# Nanobody substitutions against an archaeal winged helix-turn-helix regulator

The target is a winged helix-turn-helix transcriptional regulator from a Methanomassiliicoccales archaeon, possibly a single domain of the full protein.

Target sequence: MRGVERNRIAVFLIDPVVLYILAATSKRCLTVSEIAPVVNLPAATCYKLIYQMDKLGLVAFCGNGRNNGRGKAAAYTSVLKEMHLEMKNSVIVLRVTWKNGTSDEFRKDLVPQTAEKVTYGTMGVMPSEADAASE

The binder is a nanobody (VHH) of 119 residues.

Starting design: QVQLQESGGGLVQSGGSLRLSCAASRNISSLFAVGWYRQAPGNQRELVASILDDGTTYYVDSVKGRFTISRDIAENTVYLQMNSLNPEDTAVYYCKGEEIKDDEPYEYWGKGTQVTVSS

Computed backbone of the complex, before any changes:
């Protein structure tokens, strides 16, 4: 159960729409009505996406703003400070630094390793001998 | 408007279980999210668990593996099954419903139900 939320967080952090929201709110406190046009989403869709990002801890409530001139609406800001994505062989590694100074690392092996079987053939002998000699 | 009524609270010993119910006055399928929140004296109201219209669930870390949120659309009710309760779970539990109507967000709160866990 505990690994499920971390997987959801990683999936969200590679979604371009989520990244646009995080970028737009990195230094600003914005309502959903202010965010929706930036990411070119209908307001209802954007509200649901922000709701999920808030429950996953990717954005935080930062005050109230206008809702098309109609009273108060919740506003949100990104909690992400820095993100690094890298691929090493078959493994994707996502490293995140949060604004509170803590960090997380998410790893996924796209080709899970199993015990390698040795292939016996002329290719394995001849190329391996030449490669080993040149090393 | 949606009216929400919590029930199922009470006094239970540490290690015990309770099942909270949140009955809605209208079809809960119109709510994009229904959640349970709790507030202990001197603390802010905090999320416990929520369930979205697509069935996705969220839990705060302190209740994962012990609490289960679920819903019954036919009964217009959302449940919180609370197992392995400890005194730190003592709080007033509130049901919150959220809907989007005419591109505007609306939220509805129940009156709350007391949960007390004795040592």
């Amino acid at each position: 159960m505990r690994g499920v939320e971390r997987n959801r967080i990683a999936v969200f952090l590679i979604d371009p729409v989520v990244l646009y929201i995080l970028a737009a709110t990195s230094k600003r406190c914005l309502t959903v009505s202010e965010i929706a046009p930036v990411v070119n989403l209908p307001a209802a869709t954007c509200y649901k996406l922000i709701y999920q990002m808030d429950k996953l801890g990717l954005v935080a409530f930062c005050g109230n703003g206008r809702n098309n001139g109609r009273g108060k609406a919740a506003a949100y800001t990104s909690v992400l400070k820095e993100m690094h994505l890298e691929m090493k062989n078959s493994v994707i590694v996502l490293r995140v630094t949060w604004k509170n100074g803590t960090s997380d690392e998410f790893r996924k092996d796209l080709v899970p390793q199993t015990a390698e079987k040795v292939t016996y053939g002329t290719m394995g002998v001849m190329p391996s001998e030449a490669d080993a000699a040149s090393e | 408007q949606v009216q929400l009524q919590e029930s199922g609270g009470g006094l239970v010993q540490s290690g015990g279980s309770l099942r909270l119910s949140c009955a809605a006055s209208r079809n809960i399928s119109s709510l994009f999210a229904v959640g349970w929140y709790r507030q202990a004296p001197g603390n802010q109201r905090e999320l416990v668990a929520s369930i979205l219209d697509d069935g996705t669930t969220y839990y705060v870390d302190s209740v994962k593996g012990r609490f289960t949120i679920s819903r019954d659309i036919a009964e217009n009710t959302v449940y919180l099954q609370m197992n392995s309760l400890n005194p730190e779970d003592t709080a007033v539990y509130y049901c919150k419903g959220e809907e989007i109507k005419d591109d505007e967000p609306y939220e509805y709160w129940g009156k709350g139900t007391q949960v007390t866990v004795s040592s």

The site centers on a target helix bearing Y47, K48, Y51, Q52 and K55, with further contacts at E5 and R8 near the target's N-terminus. All structures and binding effects described here are computed, not measured. Numbering is sequential along each chain and follows no antibody scheme. Each variant is built on and compared with the template, meaning the best design so far.

## Y58L+P105K

The binder's Y58, in CDR2, hydrogen bonds to the target's Q52 and rests against Q52, K55 and L56. P105, in CDR3, lies against the target's Y47. Incorporating Y58L+P105K is predicted to boost affinity greatly, and this variant becomes the template.

The pose shifts. L58 sits among the target's E5, Y51, Q52 and K55, while K105 only grazes the target's K72 and Y76. The binder also gains a hydrogen bond from Y37 to the target's K55 and a backbone pairing between Y59 and the target's E5. The new seating probably explains the gain, but neither substitution can be credited alone.

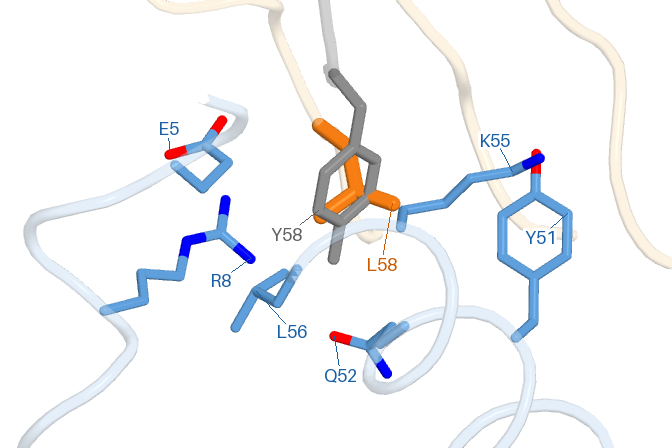
Y58L is shown with the old side chain in gray, the new one in orange, and target residues including E5, Y51, Q52 and K55 in blue. Here and below, any dashes link polar atoms that lie close in one sampled model; a bond that most other predictions lack is treated as absent in the text.

## Y59F

The binder's Y59, in CDR2, hydrogen bonds to the target's E5 through its backbone. Relative to the template, Y59F strengthens the modelled association with the target and is carried forward.

F59 keeps the backbone bonds, and neighboring L58 now reaches the target's V4. Removing the hydroxyl while keeping the ring may let this segment settle more comfortably against the target's N-terminus.

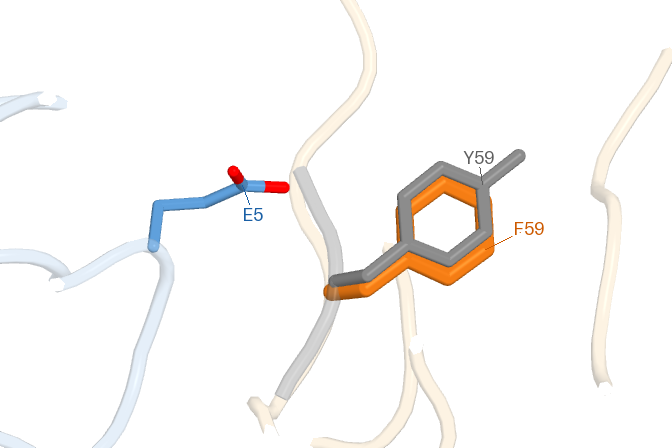
Y59F is shown with the target's E5.

## I100V

In CDR3, the binder's I100 leans on the target's Y47. The computed outcome of I100V is an essentially unchanged complex stability, so the template stays.

V100 still meets Y47, and the binder's F32 joins it there. L58 loses the target's V4 at no evident net cost. The shorter branched side chain seems sufficient for this hydrophobic contact.

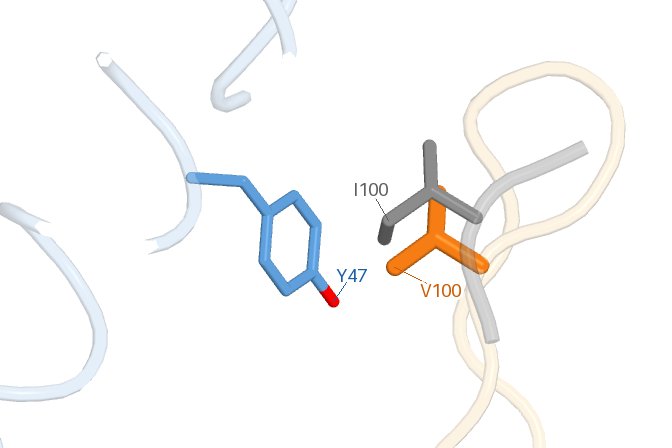
I100V is shown with the target's Y47.

## T57W

The backbone of the binder's T57, in CDR2, hydrogen bonds to the target's R8. Following T57W, the binder is predicted to bind far more weakly, and the substitution is dropped.

The variant cannot be placed reliably on the target, so there are no new contacts to interpret. Tryptophan adds bulk and removes a hydroxyl, and either change could disturb this stretch of CDR2.

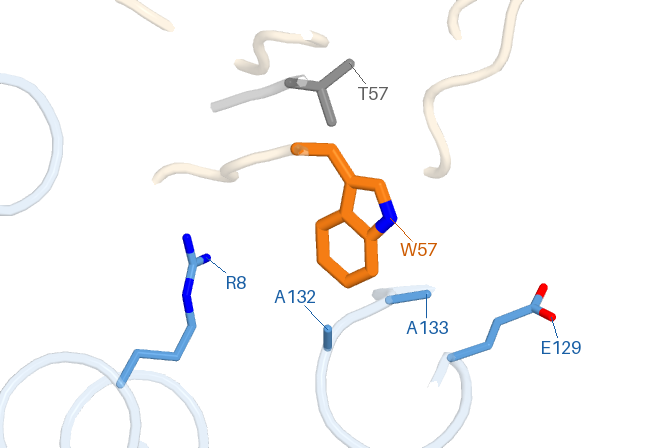
T57W is shown with the target's R8, E129, A132 and A133.

## E98D

The binder's E98, in CDR3, lies against the target's Y51. Predicted binding by the E98D variant trails that of the template, so glutamate stays.

D98 makes only glancing contact with Y51, and the binder's L58 loses the target's V4. Since the charge is the same, the likely cause is reach: aspartate is one methylene shorter.

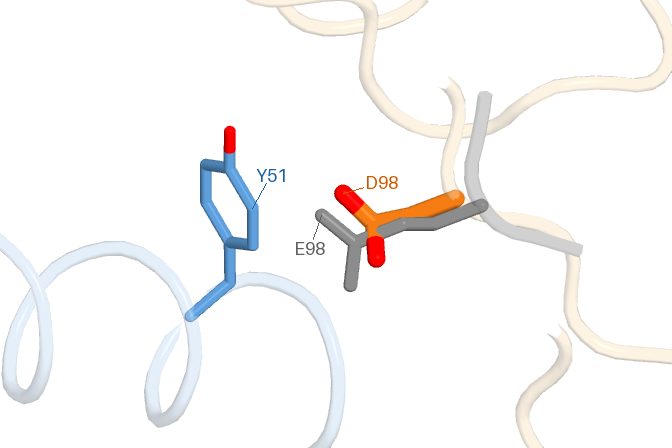
E98D is shown with the target's Y51.

## Y106E

The binder's Y106, in CDR3, just brushes the target's R70. In the Y106E mutant, modelled binding is preserved at about the same level, and the template is kept.

E106 finds no lasting partner, despite the nearby arginine. Elsewhere, the binder's L52 meets the target's K48 and the D102 backbone bonds to the target's N67, while L58 loses the target's V4. Position 106 appears peripheral in this template.

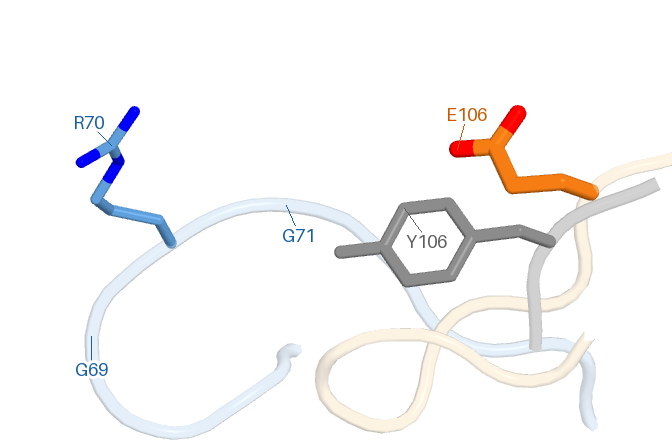
Y106E is shown with the target's G69, R70 and G71.

## T57V

Valine closely matches the shape of the binder's T57, whose backbone bonds to the target's R8. Incorporating T57V is expected to reduce affinity sharply, so threonine stays.

The backbone bond survives, but the binder's L58 leaves the target's V4 and E5 for R8. With both valine and tryptophan faring badly, bulk alone is an unlikely explanation. Threonine's hydroxyl may help organize CDR2, although it makes no evident bond to the target.

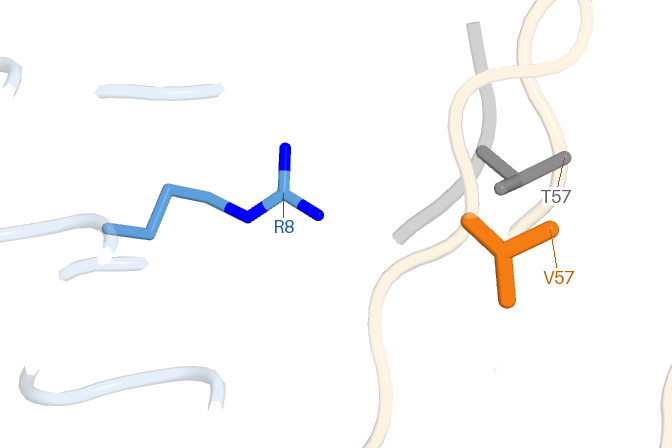
T57V is shown with the target's R8.

## K105D

The binder's K105 lightly touches the target's Y47, K72 and Y76. Relative to the template, K105D greatly weakens the computed association and is set aside.

D105 gains a hydrogen bond to the backbone of the target's A74, but the binder's L58 and V60 lose the target's E5 and V4, respectively. Simple charge matching would favor aspartate near K72, so the local contacts do not explain the result. The short acidic side chain may pull the binder into a poorer position.

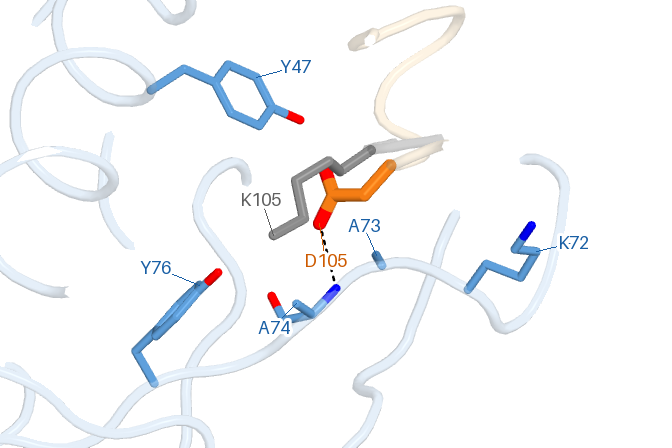
K105D is shown with the target's Y47, K72, A73, A74 and Y76.

## F59K

The binder's F59 pairs its backbone with the target's E5. The predicted outcome of F59K is a strongly destabilized complex, and phenylalanine is retained.

K59 loses those bonds and merely skims the target's V4 and E5, forming no salt bridge. The binder's L47, L58 and D61 also lose contacts with the target's V4, E5 and R6, respectively. An aromatic ring probably supports the local backbone in a way that flexible lysine cannot.

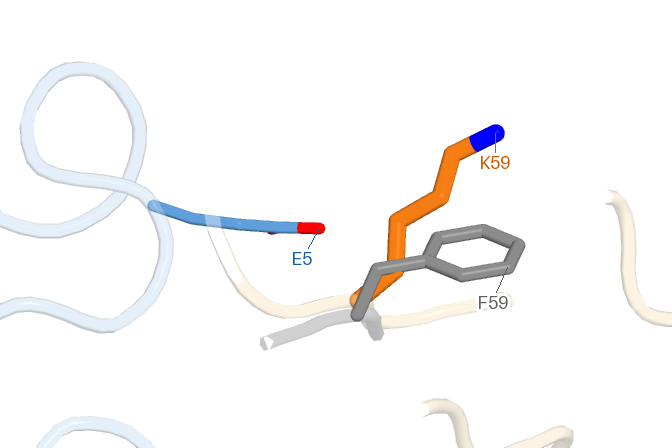
F59K is shown with the target's E5.

## T56H

The binder's T56, in CDR2, has only faint contact with the target's R8 and Q52. Following T56H, modelled binding is much weaker, and the template stands.

H56 stays marginally in touch with Q52. The binder's L52 gains the target's K48, but L58 loses the target's V4 and E5. The effect is likely indirect, with the larger, unbranched side chain altering how CDR2 sits.

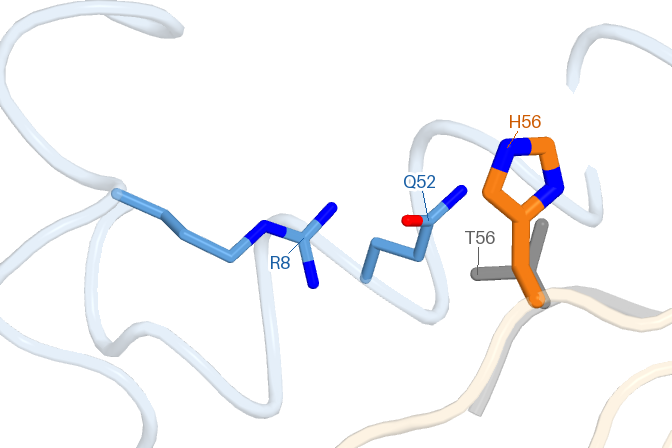
T56H is shown with the target's R8 and Q52.

## T57A+F59Y

The binder's T57 and F59 make backbone hydrogen bonds to the target's R8 and E5, respectively. Computed binding by the T57A+F59Y variant falls far behind that of the template, and neither substitution is kept.

A57 loses the R8 bond, and Y59 retains a bond to E5 but not the backbone-to-backbone pairing. The binder's L58 again leaves the target's V4 and E5 for R8. Both changes are plausible contributors given earlier variants, but their shares cannot be separated.

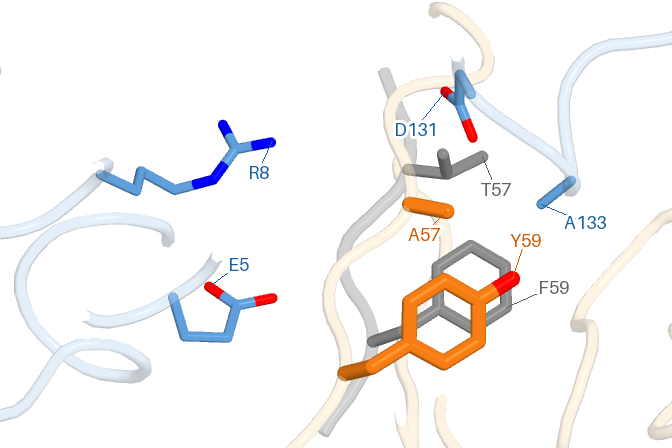
T57A+F59Y is shown with the target's E5, R8, D131 and A133.

## D103V

In CDR3, the backbone of the binder's D103 hydrogen bonds to the target's Y47. The D103V mutant has greatly diminished predicted binding, so aspartate stays.

V103 rests on the target's S33 without the Y47 bond, and the binder's L58 loses the target's V4 and E5. A like-charge approach between the binder's K96 and the target's K55 disappears, but this does not compensate. A branched nonpolar residue may poorly suit the loop's shape or its polar surroundings.

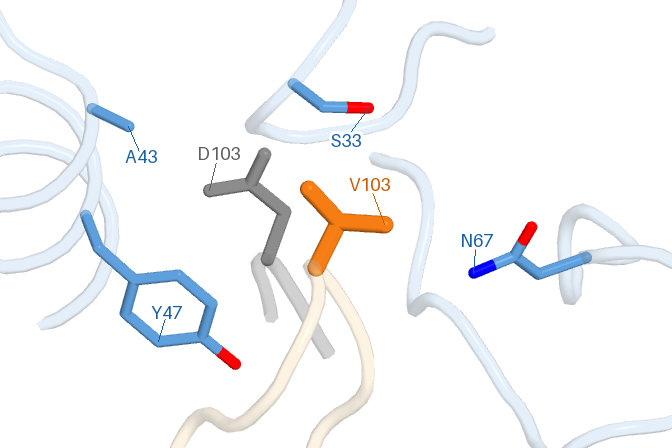
D103V is shown with the target's S33, A43, Y47 and N67.

## F32W+Y106L

The binder's F32, in CDR1, sits against the target's K48 and Y51, while Y106 is at the margin near the target's R70. Incorporating F32W+Y106L is predicted to lower affinity severely, and the pair is discarded.

No dependable binding arrangement emerges. Because position 106 tolerates glutamate, crowding by W32 is the more likely cause, though neither substitution is tested alone.

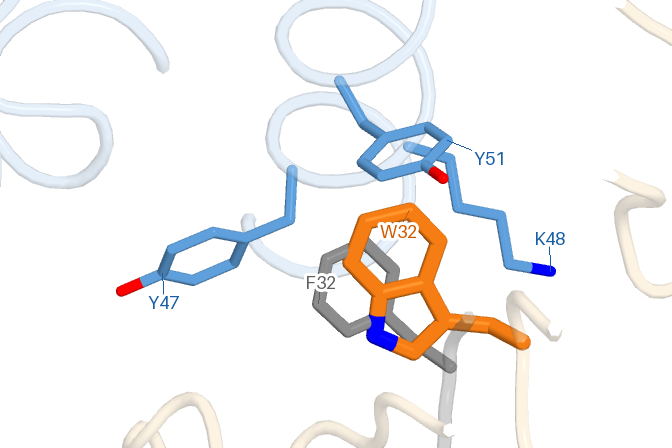
F32W is shown with the target's Y47, K48 and Y51.

## F32M+S50H

The binder's F32 contacts the target's K48 and Y51, and S50, in CDR2, both touches and hydrogen bonds to Y51. Relative to the template, F32M+S50H weakens the modelled association by a wide margin and is not adopted.

M32 contacts the target's Y47 and K48 but not Y51, while H50 touches Y51 without the hydrogen bond. The binder's L58 also loses the target's V4 and Q52. A poorer fit around Y51 is a reasonable explanation, and either substitution could be responsible.

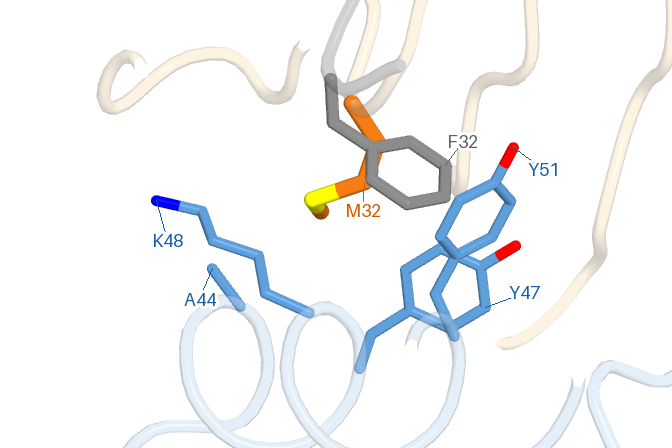
F32M is shown with the target's A44, Y47, K48 and Y51.

## E104Y

The binder's E104, in CDR3, lies against the target's N67. The computed outcome of E104Y is a more stable complex, and this variant becomes the template.

Y104 rests against R66, K72 and A73 in a target loop, and the binder's D103 gains a hydrogen bond to the target's T31. Some contacts lapse, including the one between the binder's E98 and the target's Y51. Although the loop is basic, a broad ring may suit its long arginine and lysine side chains better than glutamate does.

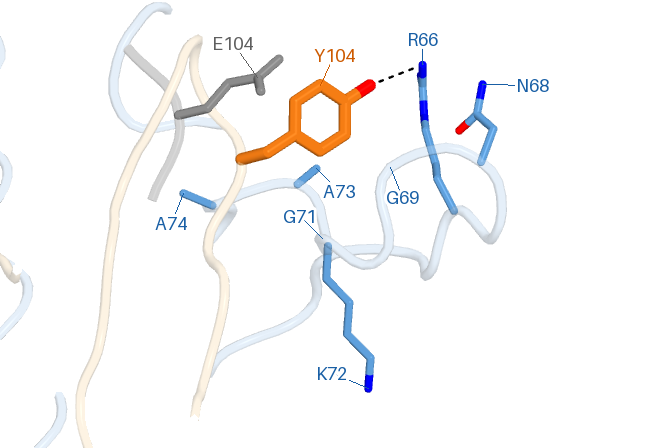
E104Y is shown with the target loop that includes R66, K72 and A73.

## Y104G

The binder's Y104 contacts the target's R66, K72 and A73. Following Y104G, the binder is expected to bind far more weakly, so tyrosine stays.

G104 only skirts the target's Y47, N67, G71 and K72, and the binder's D103 loses the target's T31. A new bond from the binder's Y106 to the backbone of the target's G71 does not make up the difference. Glycine removes contact surface and probably loosens CDR3 as well.

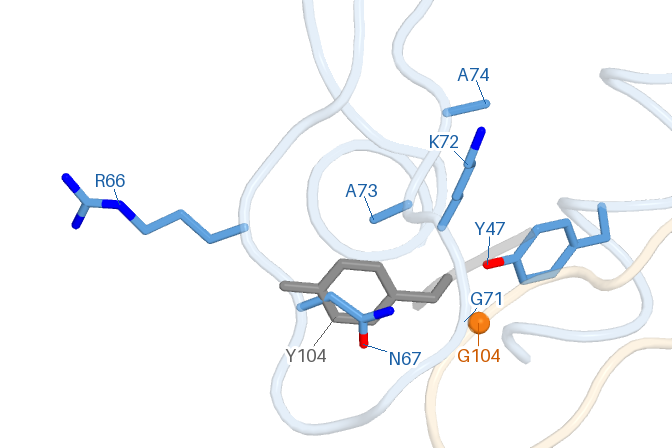
Y104G is shown with target residues including Y47, R66, N67, G71, K72 and A73.

## The final design and what the target favors

The best design overall is Y58L+Y59F+E104Y+P105K. Its predicted binding is far better than that of the starting design, and its interface is modelled with confidence.

Final design: QVQLQESGGGLVQSGGSLRLSCAASRNISSLFAVGWYRQAPGNQRELVASILDDGTTLFVDSVKGRFTISRDIAENTVYLQMNSLNPEDTAVYYCKGEEIKDDYKYEYWGKGTQVTVSS

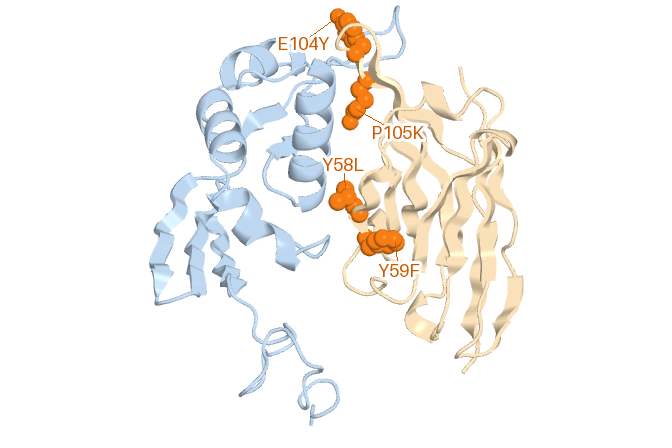
The final complex is shown with the target in pale blue, the binder in pale orange, and side chains that differ from the start as orange spheres.

Along the target's Y47 to K55 helix, the predictions favor hydrophobic cover edged with polar bonds. The binder's F32, L52, L58 and I100 supply the cover, while S50, D53 and Y37 bond to the target's Y51, K48 and K55, respectively. Valine also serves at binder position 100, but glutamate is preferred to aspartate at 98. F32 and S50 are best kept, though the evidence comes only from paired substitutions.

At the target's N-terminus, the predictions favor backbone hydrogen bonding, supported by threonine at binder positions 56 and 57 and phenylalanine at 59. Bulk at 56, loss of the hydroxyl at 57 and lysine at 59 are all to be avoided. Loss of contact between the binder's L58 and the target's E5 recurs in poor variants, whereas L58 can lose the target's V4 without an evident penalty.

Near the target's R66 to A74 loop, the predictions favor tyrosine at binder position 104, flanked by D103, which bonds to the target's T31 and S33, and by K105. Valine at 103, glycine at 104 and aspartate at 105 are disfavored. Acidic residues at 104 to 106 bring no predicted gain, so even on this basic surface, side-chain fit appears a better guide than opposite charge.